# An antibody Fv against albicidin resistance protein

The target is a bacterial albicidin resistance protein: MFEKYYTPEQRAQLAKRAEALGEERIREVEAEWPRLMEAVRAEMEKGTDPSAPRVQALARRWEALVEEFTGSDPGIEASLRRMYEQETTVHGINTASVRAMGEYIERALVADREEK

The starting binder is an antibody Fv: VH: DVQLQESGPSLVKPSQTLSLTCSVTGDPIRNYGWSWIRKFPGNRLEYMGYVSRFVGNSYNPSLKSRISITRDTSKNQYYLDLNSVTTEDTATYYCANLNLGYWGQGTLVTVSA VL: DIVLTQSPATLSVTPGNSVSLSCRASQSILSALHWYQQKSHESPRLLIKYASKLVSGIPSRFSGSGSGTDFTLSINSVETEDFGMYFCQQSRSSPYTFGGGTKLEIK

Backbone model:
Amino acid sequence: MFEKYYTPEQRAQLAKRAEALGEERIREVEAEWPRLMEAVRAEMEKGTDPSAPRVQALARRWEALVEEFTGSDPGIEASLRRMYEQETTVHGINTASVRAMGEYIERALVADREEK
Amino acid sequence: DVQLQESGPSLVKPSQTLSLTCSVTGDPIRNYGWSWIRKFPGNRLEYMGYVSRFVGNSYNPSLKSRISITRDTSKNQYYLDLNSVTTEDTATYYCANLNLGYWGQGTLVTVSA
Amino acid sequence: DIVLTQSPATLSVTPGNSVSLSCRASQSILSALHWYQQKSHESPRLLIKYASKLVSGIPSRFSGSGSGTDFTLSINSVETEDFGMYFCQQSRSSPYTFGGGTKLEIK
Repeated sequence: MFEKYYTPEQRAQLAKRAEALGEERIREVEAEWPRLMEAVRAEMEKGTDPSAPRVQALARRWEALVEEFTGSDPGIEASLRRMYEQETTVHGINTASVRAMGEYIERALVADREEK
Repeated sequence: DVQLQESGPSLVKPSQTLSLTCSVTGDPIRNYGWSWIRKFPGNRLEYMGYVSRFVGNSYNPSLKSRISITRDTSKNQYYLDLNSVTTEDTATYYCANLNLGYWGQGTLVTVSA
Repeated sequence: DIVLTQSPATLSVTPGNSVSLSCRASQSILSALHWYQQKSHESPRLLIKYASKLVSGIPSRFSGSGSGTDFTLSINSVETEDFGMYFCQQSRSSPYTFGGGTKLEIK
């Protein structure tokens, strides 16, 4: 799956970033993502307004984790989006659910920026 | 302020691909998600799909594999490709950010032999 | 798909009178309903987010209410610039959907 969406150069870049982060940080991120997604899913199911402070806090965490993975590289961002668009599951998680969470998170980030 | 402008052909032949561009000014498009919406004769609006800021695109199932929405952050543009069009695809096409409530002016595309 | 049914299809009103427009969802969308105005030859204009949140710059004569399946857009003391089409849109479930619209016209 990873090789299908990421070029050899992108995979090397991601591997170099993983080495620099270290094993402990990688384990922290792997544990954080499921908890973050569950928290976002719970707020969506409650119908919480995305402008609520707790949703905005979740949205900033989501943004930070994505940025840490992609390093703001446009090619890696495109590869990530294409993978979630074309696959029905990634790491055992339904991609339609993750896309819905992403749309909800984007609403929260828009509201947060308007405050500033 | 964010502004959106659609561009592309006004006439497309059946079975061809309809291709539209949305040019965005005022903010980098990587900061948001973006939609295409169309309005049919008779005022029916249809959400076509969404290019995500973070994770994958979402498409209306009614368009199935005919639709593709892509973006080019270096040009600050995003695109609609709709394959295998028929006369029933005649509509006014809008690019939009639904969260901000900003829409382009709309472009009428007629599908006719 | 979630079907949004707007009623009435056309509403004729004398300026200065108040009106209410209805949008009903085929299943609960909680408060994830938004209202748009579209005048002839213009793009849709967002009026209300999340059932009742008035968008900045929209006149206070517009208000929204409801939750679940039944929603209302109210216009107190209609002005001549308010005539046009009104659409509701849900963002609870993909694909997002729009109502069929209500045309507000001069009586």

Binder residues are marked HC (heavy chain) or LC (light chain), and numbering is sequential along each chain, not by an antibody scheme. Every structure and effect reported here is computed, not measured.

The site is mostly helical and rich in charged residues. In the starting design, HC F54 rests against target W62, E63, V66 and L109, while HC R30 and HC R53 form salt bridges with target glutamates. The light chain meets the target loop from D49 to S51 and also reaches target E103 and R107.

## The light-chain loops, CDR-H1 and CDR-H3

Round 1 changes S to T at LC position 91, in CDR-L3. The prediction is improved binding to the target. Both serine and threonine only graze target R107, so the contacts do not explain the gain. Threonine keeps the hydroxyl and adds a methyl group, which may help settle the loop. This design becomes the baseline, the one that subsequent changes build on.

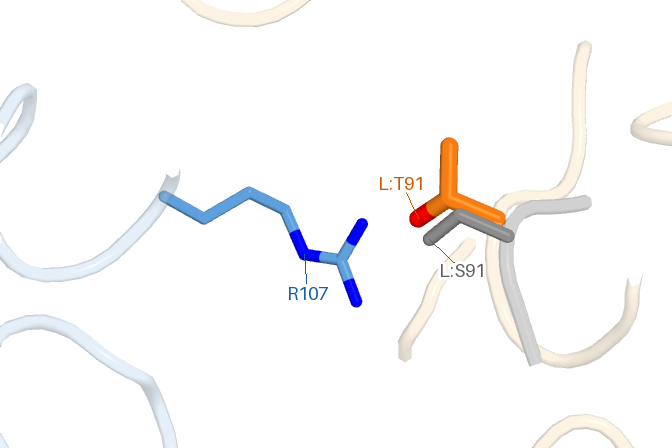
S to T at LC position 91, with the old side chain in gray, the new one in orange and target R107 in blue. These views use one predicted model apiece and draw its polar contacts as dashes; some don't hold up in repeat predictions, and the text doesn't count them.

Round 2 changes V to L at LC position 55, in CDR-L2. With leucine, the binder is expected to grip the target about the same. Neither side chain makes steady contact with the target. Elsewhere, HC Y59 loses its hydrogen bond to target E85, at no evident cost. The baseline keeps valine.

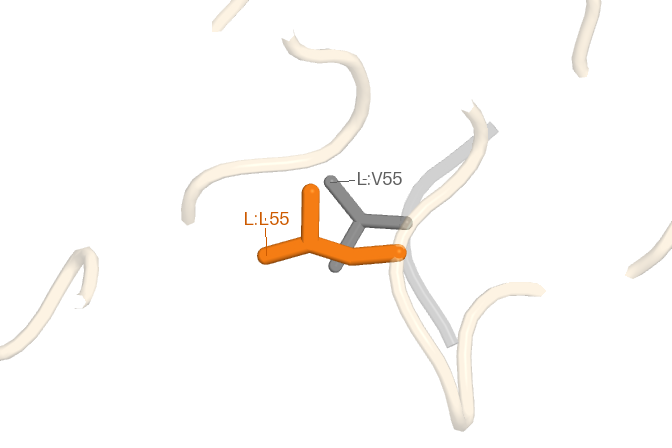
V to L at LC position 55, with no target residue near enough to draw.

Round 3 changes W to Y at HC position 34, in CDR-H1. Relative to the baseline, this raises predicted affinity. Neither ring has a lasting contact with the target, and HC Y32 even loses its packing against target R113. The benefit may be indirect, perhaps because a smaller ring fits better within the antibody. HC Y34 joins LC T91 in the baseline.

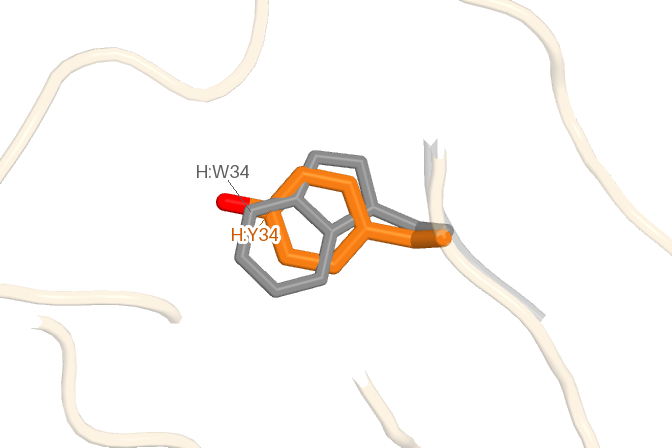
W to Y at HC position 34, with no target residue within drawing range.

Round 4 changes L to H at HC position 100, in CDR-H3. Modelled binding is essentially unaltered. Leucine lies against target V110, and histidine keeps that contact while also reaching target E114. HC Y32 regains its packing with target R113 as well. Extra contacts do not automatically make a better design, and leucine stays.

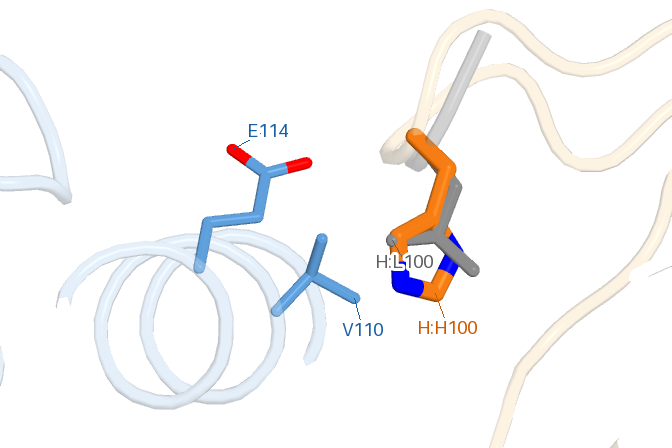
L to H at HC position 100, with target V110 and E114.

## CDR-H2 and the target helices

Round 5 changes V to S at HC position 55. With serine, the binder is predicted to grip far worse. Both residues sit against target R99, so the contact partner does not account for the loss. Valine's branched, nonpolar side chain may cover the hydrocarbon part of that arginine better than a small, polar one can. Valine is retained.

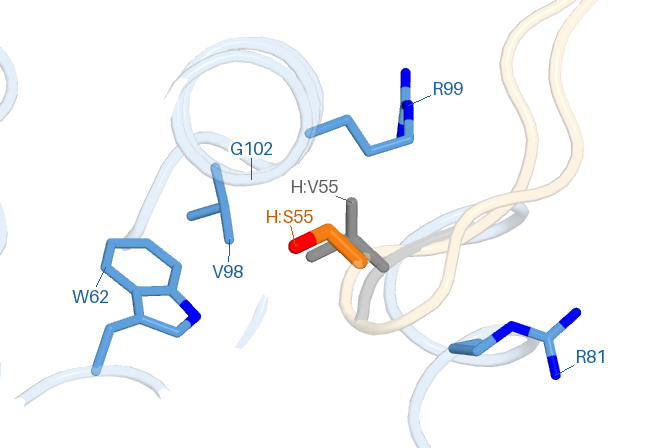
V to S at HC position 55, with target W62, R81, V98, R99 and G102.

Round 6 changes N to Y at HC position 57. Computed affinity falls far below the baseline. Asparagine hydrogen-bonds to target R81 and leans on target E85, whereas the tyrosine variant cannot be placed reliably on the target. The ring may be too bulky here, and the change is dropped.

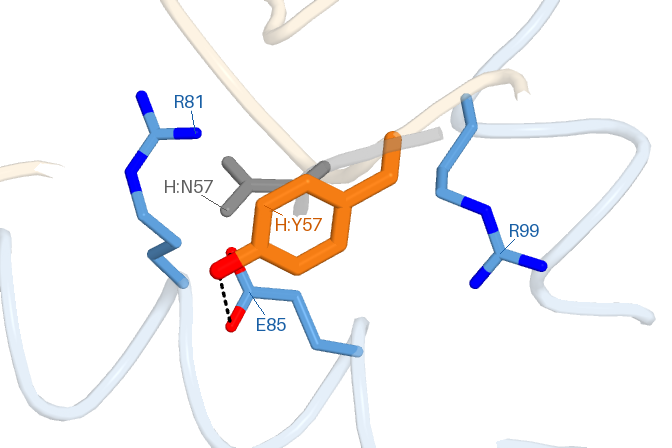
N to Y at HC position 57, with target R81, E85 and R99.

Round 7 changes N to R at HC position 57. The prediction is impaired binding, though less severely than with tyrosine. Arginine still packs against target E85 and adds a salt bridge to it. However, the hydrogen bond to target R81 disappears, as does the packing of HC Y50 against target E106. Both rounds suggest that a compact, neutral amide suits this spot between opposite charges, and asparagine stays.

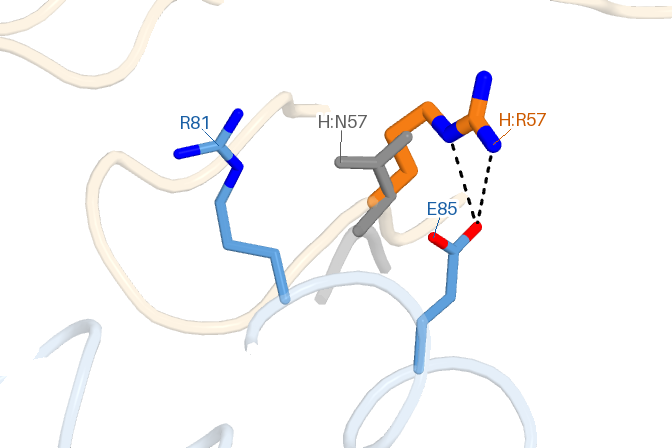
N to R at HC position 57, with target R81 and E85.

Round 8 changes G to D at HC position 56. With aspartate, the modelled grip is much weaker. Glycine lightly brushes target R81, Y84, E85 and R99, and the variant has no dependable bound arrangement to compare. Crowding, repulsion from target E85 or a backbone shape that needs glycine could each contribute. The baseline stands.

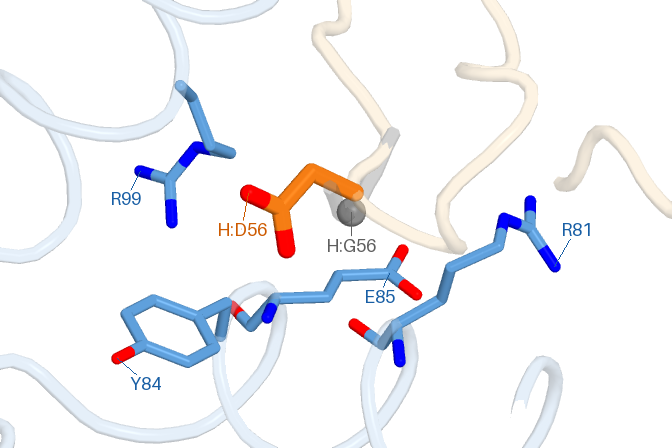
G to D at HC position 56, laid onto the baseline's pose, with target R81, Y84, E85 and R99.

Round 9 changes S to I at HC position 52. This sharply lowers predicted affinity from the baseline. A backbone hydrogen bond with target R81 survives, but serine's hydrogen bond to target E106 gives way to packing against target R99, G102 and E103. Elsewhere, HC Y32 gains contact with target R113, HC V55 meets target Y84, and HC G33 forms a backbone hydrogen bond to target E106. These additions apparently cannot make up for replacing a small hydrogen-bond donor with nonpolar bulk beside a carboxylate. Serine is kept.

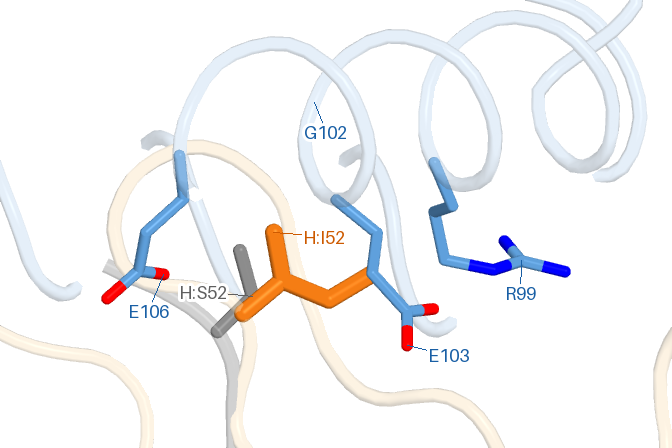
S to I at HC position 52, with target R99, G102, E103 and E106.

Round 10 changes F to R at HC position 54. Computed binding is severely impaired. Phenylalanine nestles among target W62, E63, V66, E106 and L109, with a backbone hydrogen bond to target E106. With arginine, the binder's placement becomes uncertain. Despite the glutamates, this patch probably calls for a ring that can cover its nonpolar surface. Phenylalanine remains.

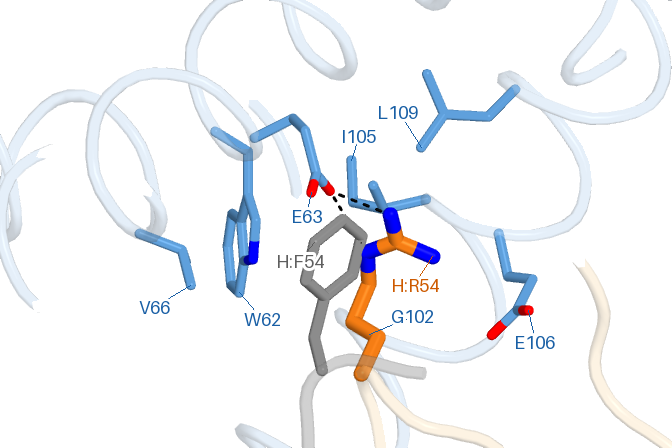
F to R at HC position 54, with target residues including W62, E63, V66, E106 and L109.

Round 11 changes V to E at HC position 55. With glutamate, the binder is expected to hold the target far less well. Valine rests on target R99, and although a salt bridge there looks plausible on paper, no trustworthy complex emerges. Together with the serine result, this suggests a preference for a nonpolar side chain. The change is discarded.

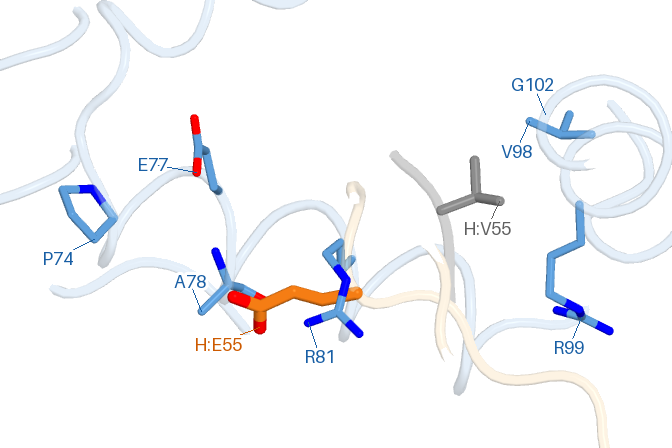
V to E at HC position 55, laid onto the baseline's pose, with target residues including E77, R81, V98 and R99.

Round 12 changes G to L at HC position 56. Predicted affinity drops steeply against the baseline. Glycine sits just within reach of target R81, Y84, E85 and R99, while the leucine variant finds no convincing fit. Since an acidic and a nonpolar replacement both fare badly, limited space or backbone geometry is a likelier cause than charge. Glycine stays.

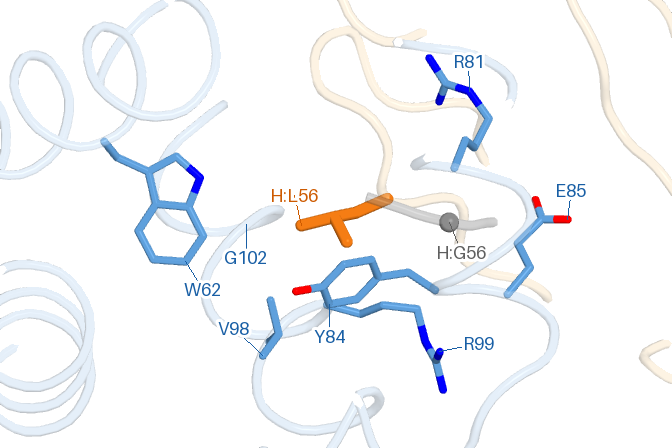
G to L at HC position 56, with target residues including R81, Y84, E85 and R99.

## CDR-L2 and CDR-L3

Round 13 changes K to Y at LC position 53, in CDR-L2. The modelled result is weaker binding. Lysine hydrogen-bonds to target S51, whereas tyrosine loses that bond and only skims target D49. A flexible, positive donor seems better matched to this polar, acidic loop, and the baseline keeps it.

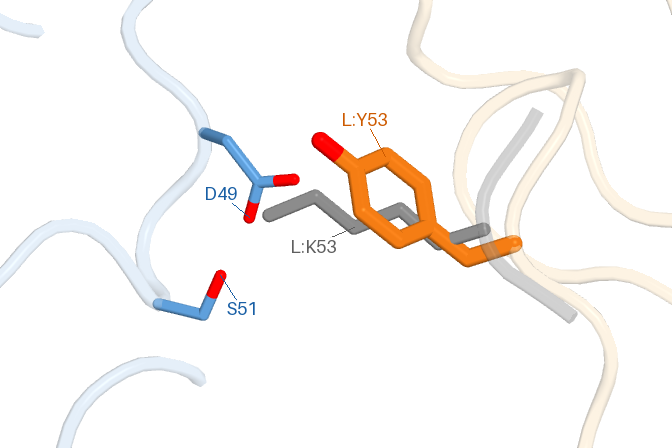
K to Y at LC position 53, with target D49 and S51.

Round 14 changes T to S at LC position 91, restoring the starting residue. With serine back, the binder is predicted to grip worse. Contact with target R107 is again marginal for both residues and offers no explanation. Still, the reversal shows that the preference for threonine holds with HC Y34 present, so LC T91 stays.

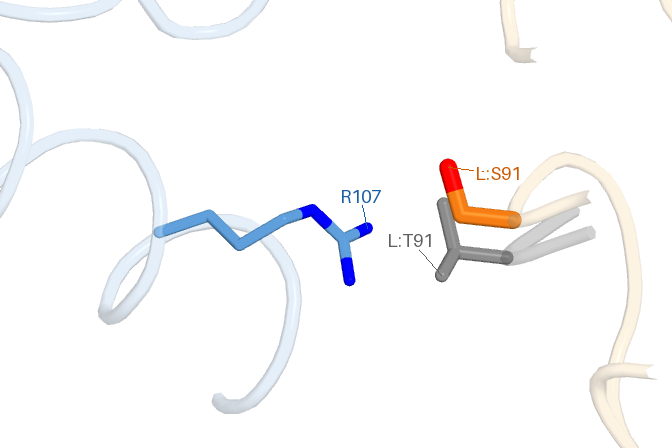
T to S at LC position 91, with target R107.

## The heavy chain near the target's C-terminal helix

Round 15 changes N to K at HC position 31, in CDR-H1. Computed affinity stays near the baseline. Asparagine has a backbone hydrogen bond with target R113; lysine loses it and brings a positive charge close to that arginine. The trade looks unfavorable, and the contacts do not show why it is tolerated. The change is not carried forward.

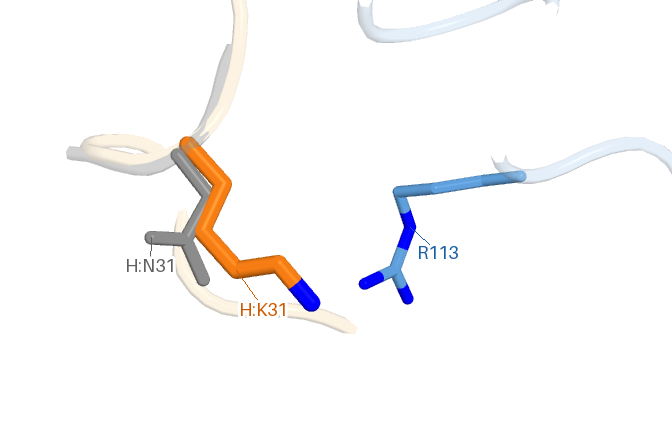
N to K at HC position 31, with target R113.

Round 16 changes G to R at HC position 101, in CDR-H3. The prediction is improved binding. Glycine has no consistent target contact, but arginine reaches out to pack against target E114. Their opposite charges may help, although no salt bridge appears.

Other contacts shift too. HC D27 gains packing against target R113, and HC Y32 against target L109 and R113. Meanwhile, HC Y50 loses its hydrogen bond and packing with target E106, and HC S58 loses its hydrogen bond to target E103. The gain may therefore reflect a wider resettling of the interface. HC R101 enters the baseline.

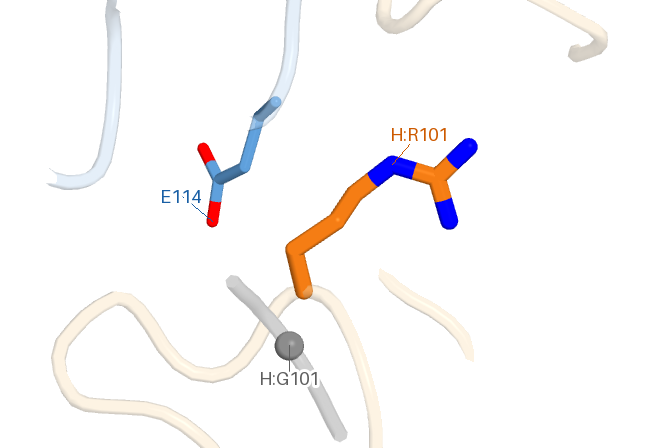
G to R at HC position 101, with target E114.

## The interface as a whole

The best design combines S to T at LC position 91, W to Y at HC position 34 and G to R at HC position 101. It is predicted to bind far better than the starting design, with a confidently modelled interface.

Its sequence is: VH: DVQLQESGPSLVKPSQTLSLTCSVTGDPIRNYGYSWIRKFPGNRLEYMGYVSRFVGNSYNPSLKSRISITRDTSKNQYYLDLNSVTTEDTATYYCANLNLRYWGQGTLVTVSA VL: DIVLTQSPATLSVTPGNSVSLSCRASQSILSALHWYQQKSHESPRLLIKYASKLVSGIPSRFSGSGSGTDFTLSINSVETEDFGMYFCQQTRSSPYTFGGGTKLEIK

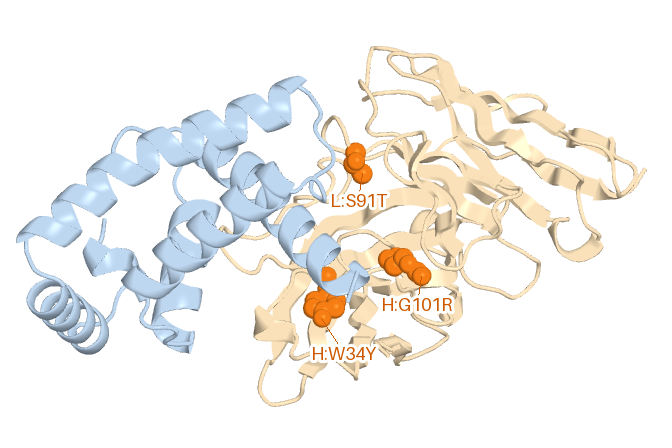
The final complex, with the target in pale blue, the binder in pale orange and side chains that differ from the start as orange spheres.

The predictions favor an interface built around the existing CDR-H2. That means a small hydrogen-bond donor at HC 52 for target E106, an aromatic ring at HC 54 for the patch around target W62, V66 and L109, a compact nonpolar residue at HC 55, glycine at HC 56 and a short amide at HC 57.

Around that core, they favor positive side chains facing acidic parts of the target. In the best design, HC R30 pairs with target E77, HC R53 with target E63 and E67, and LC K53 with target D49, while HC R101 lies against target E114. Of these, only LC 53 and HC 101 are probed by a change. Threonine at LC 91 and tyrosine at HC 34 are also preferred, despite little or no direct contact.

The predictions argue against adding bulk at HC 52, 56 or 57, or trading the lysine at LC 53 for tyrosine. They also disfavor polar or charged replacements at HC 54 and 55, even when an opposite charge lies nearby on the target.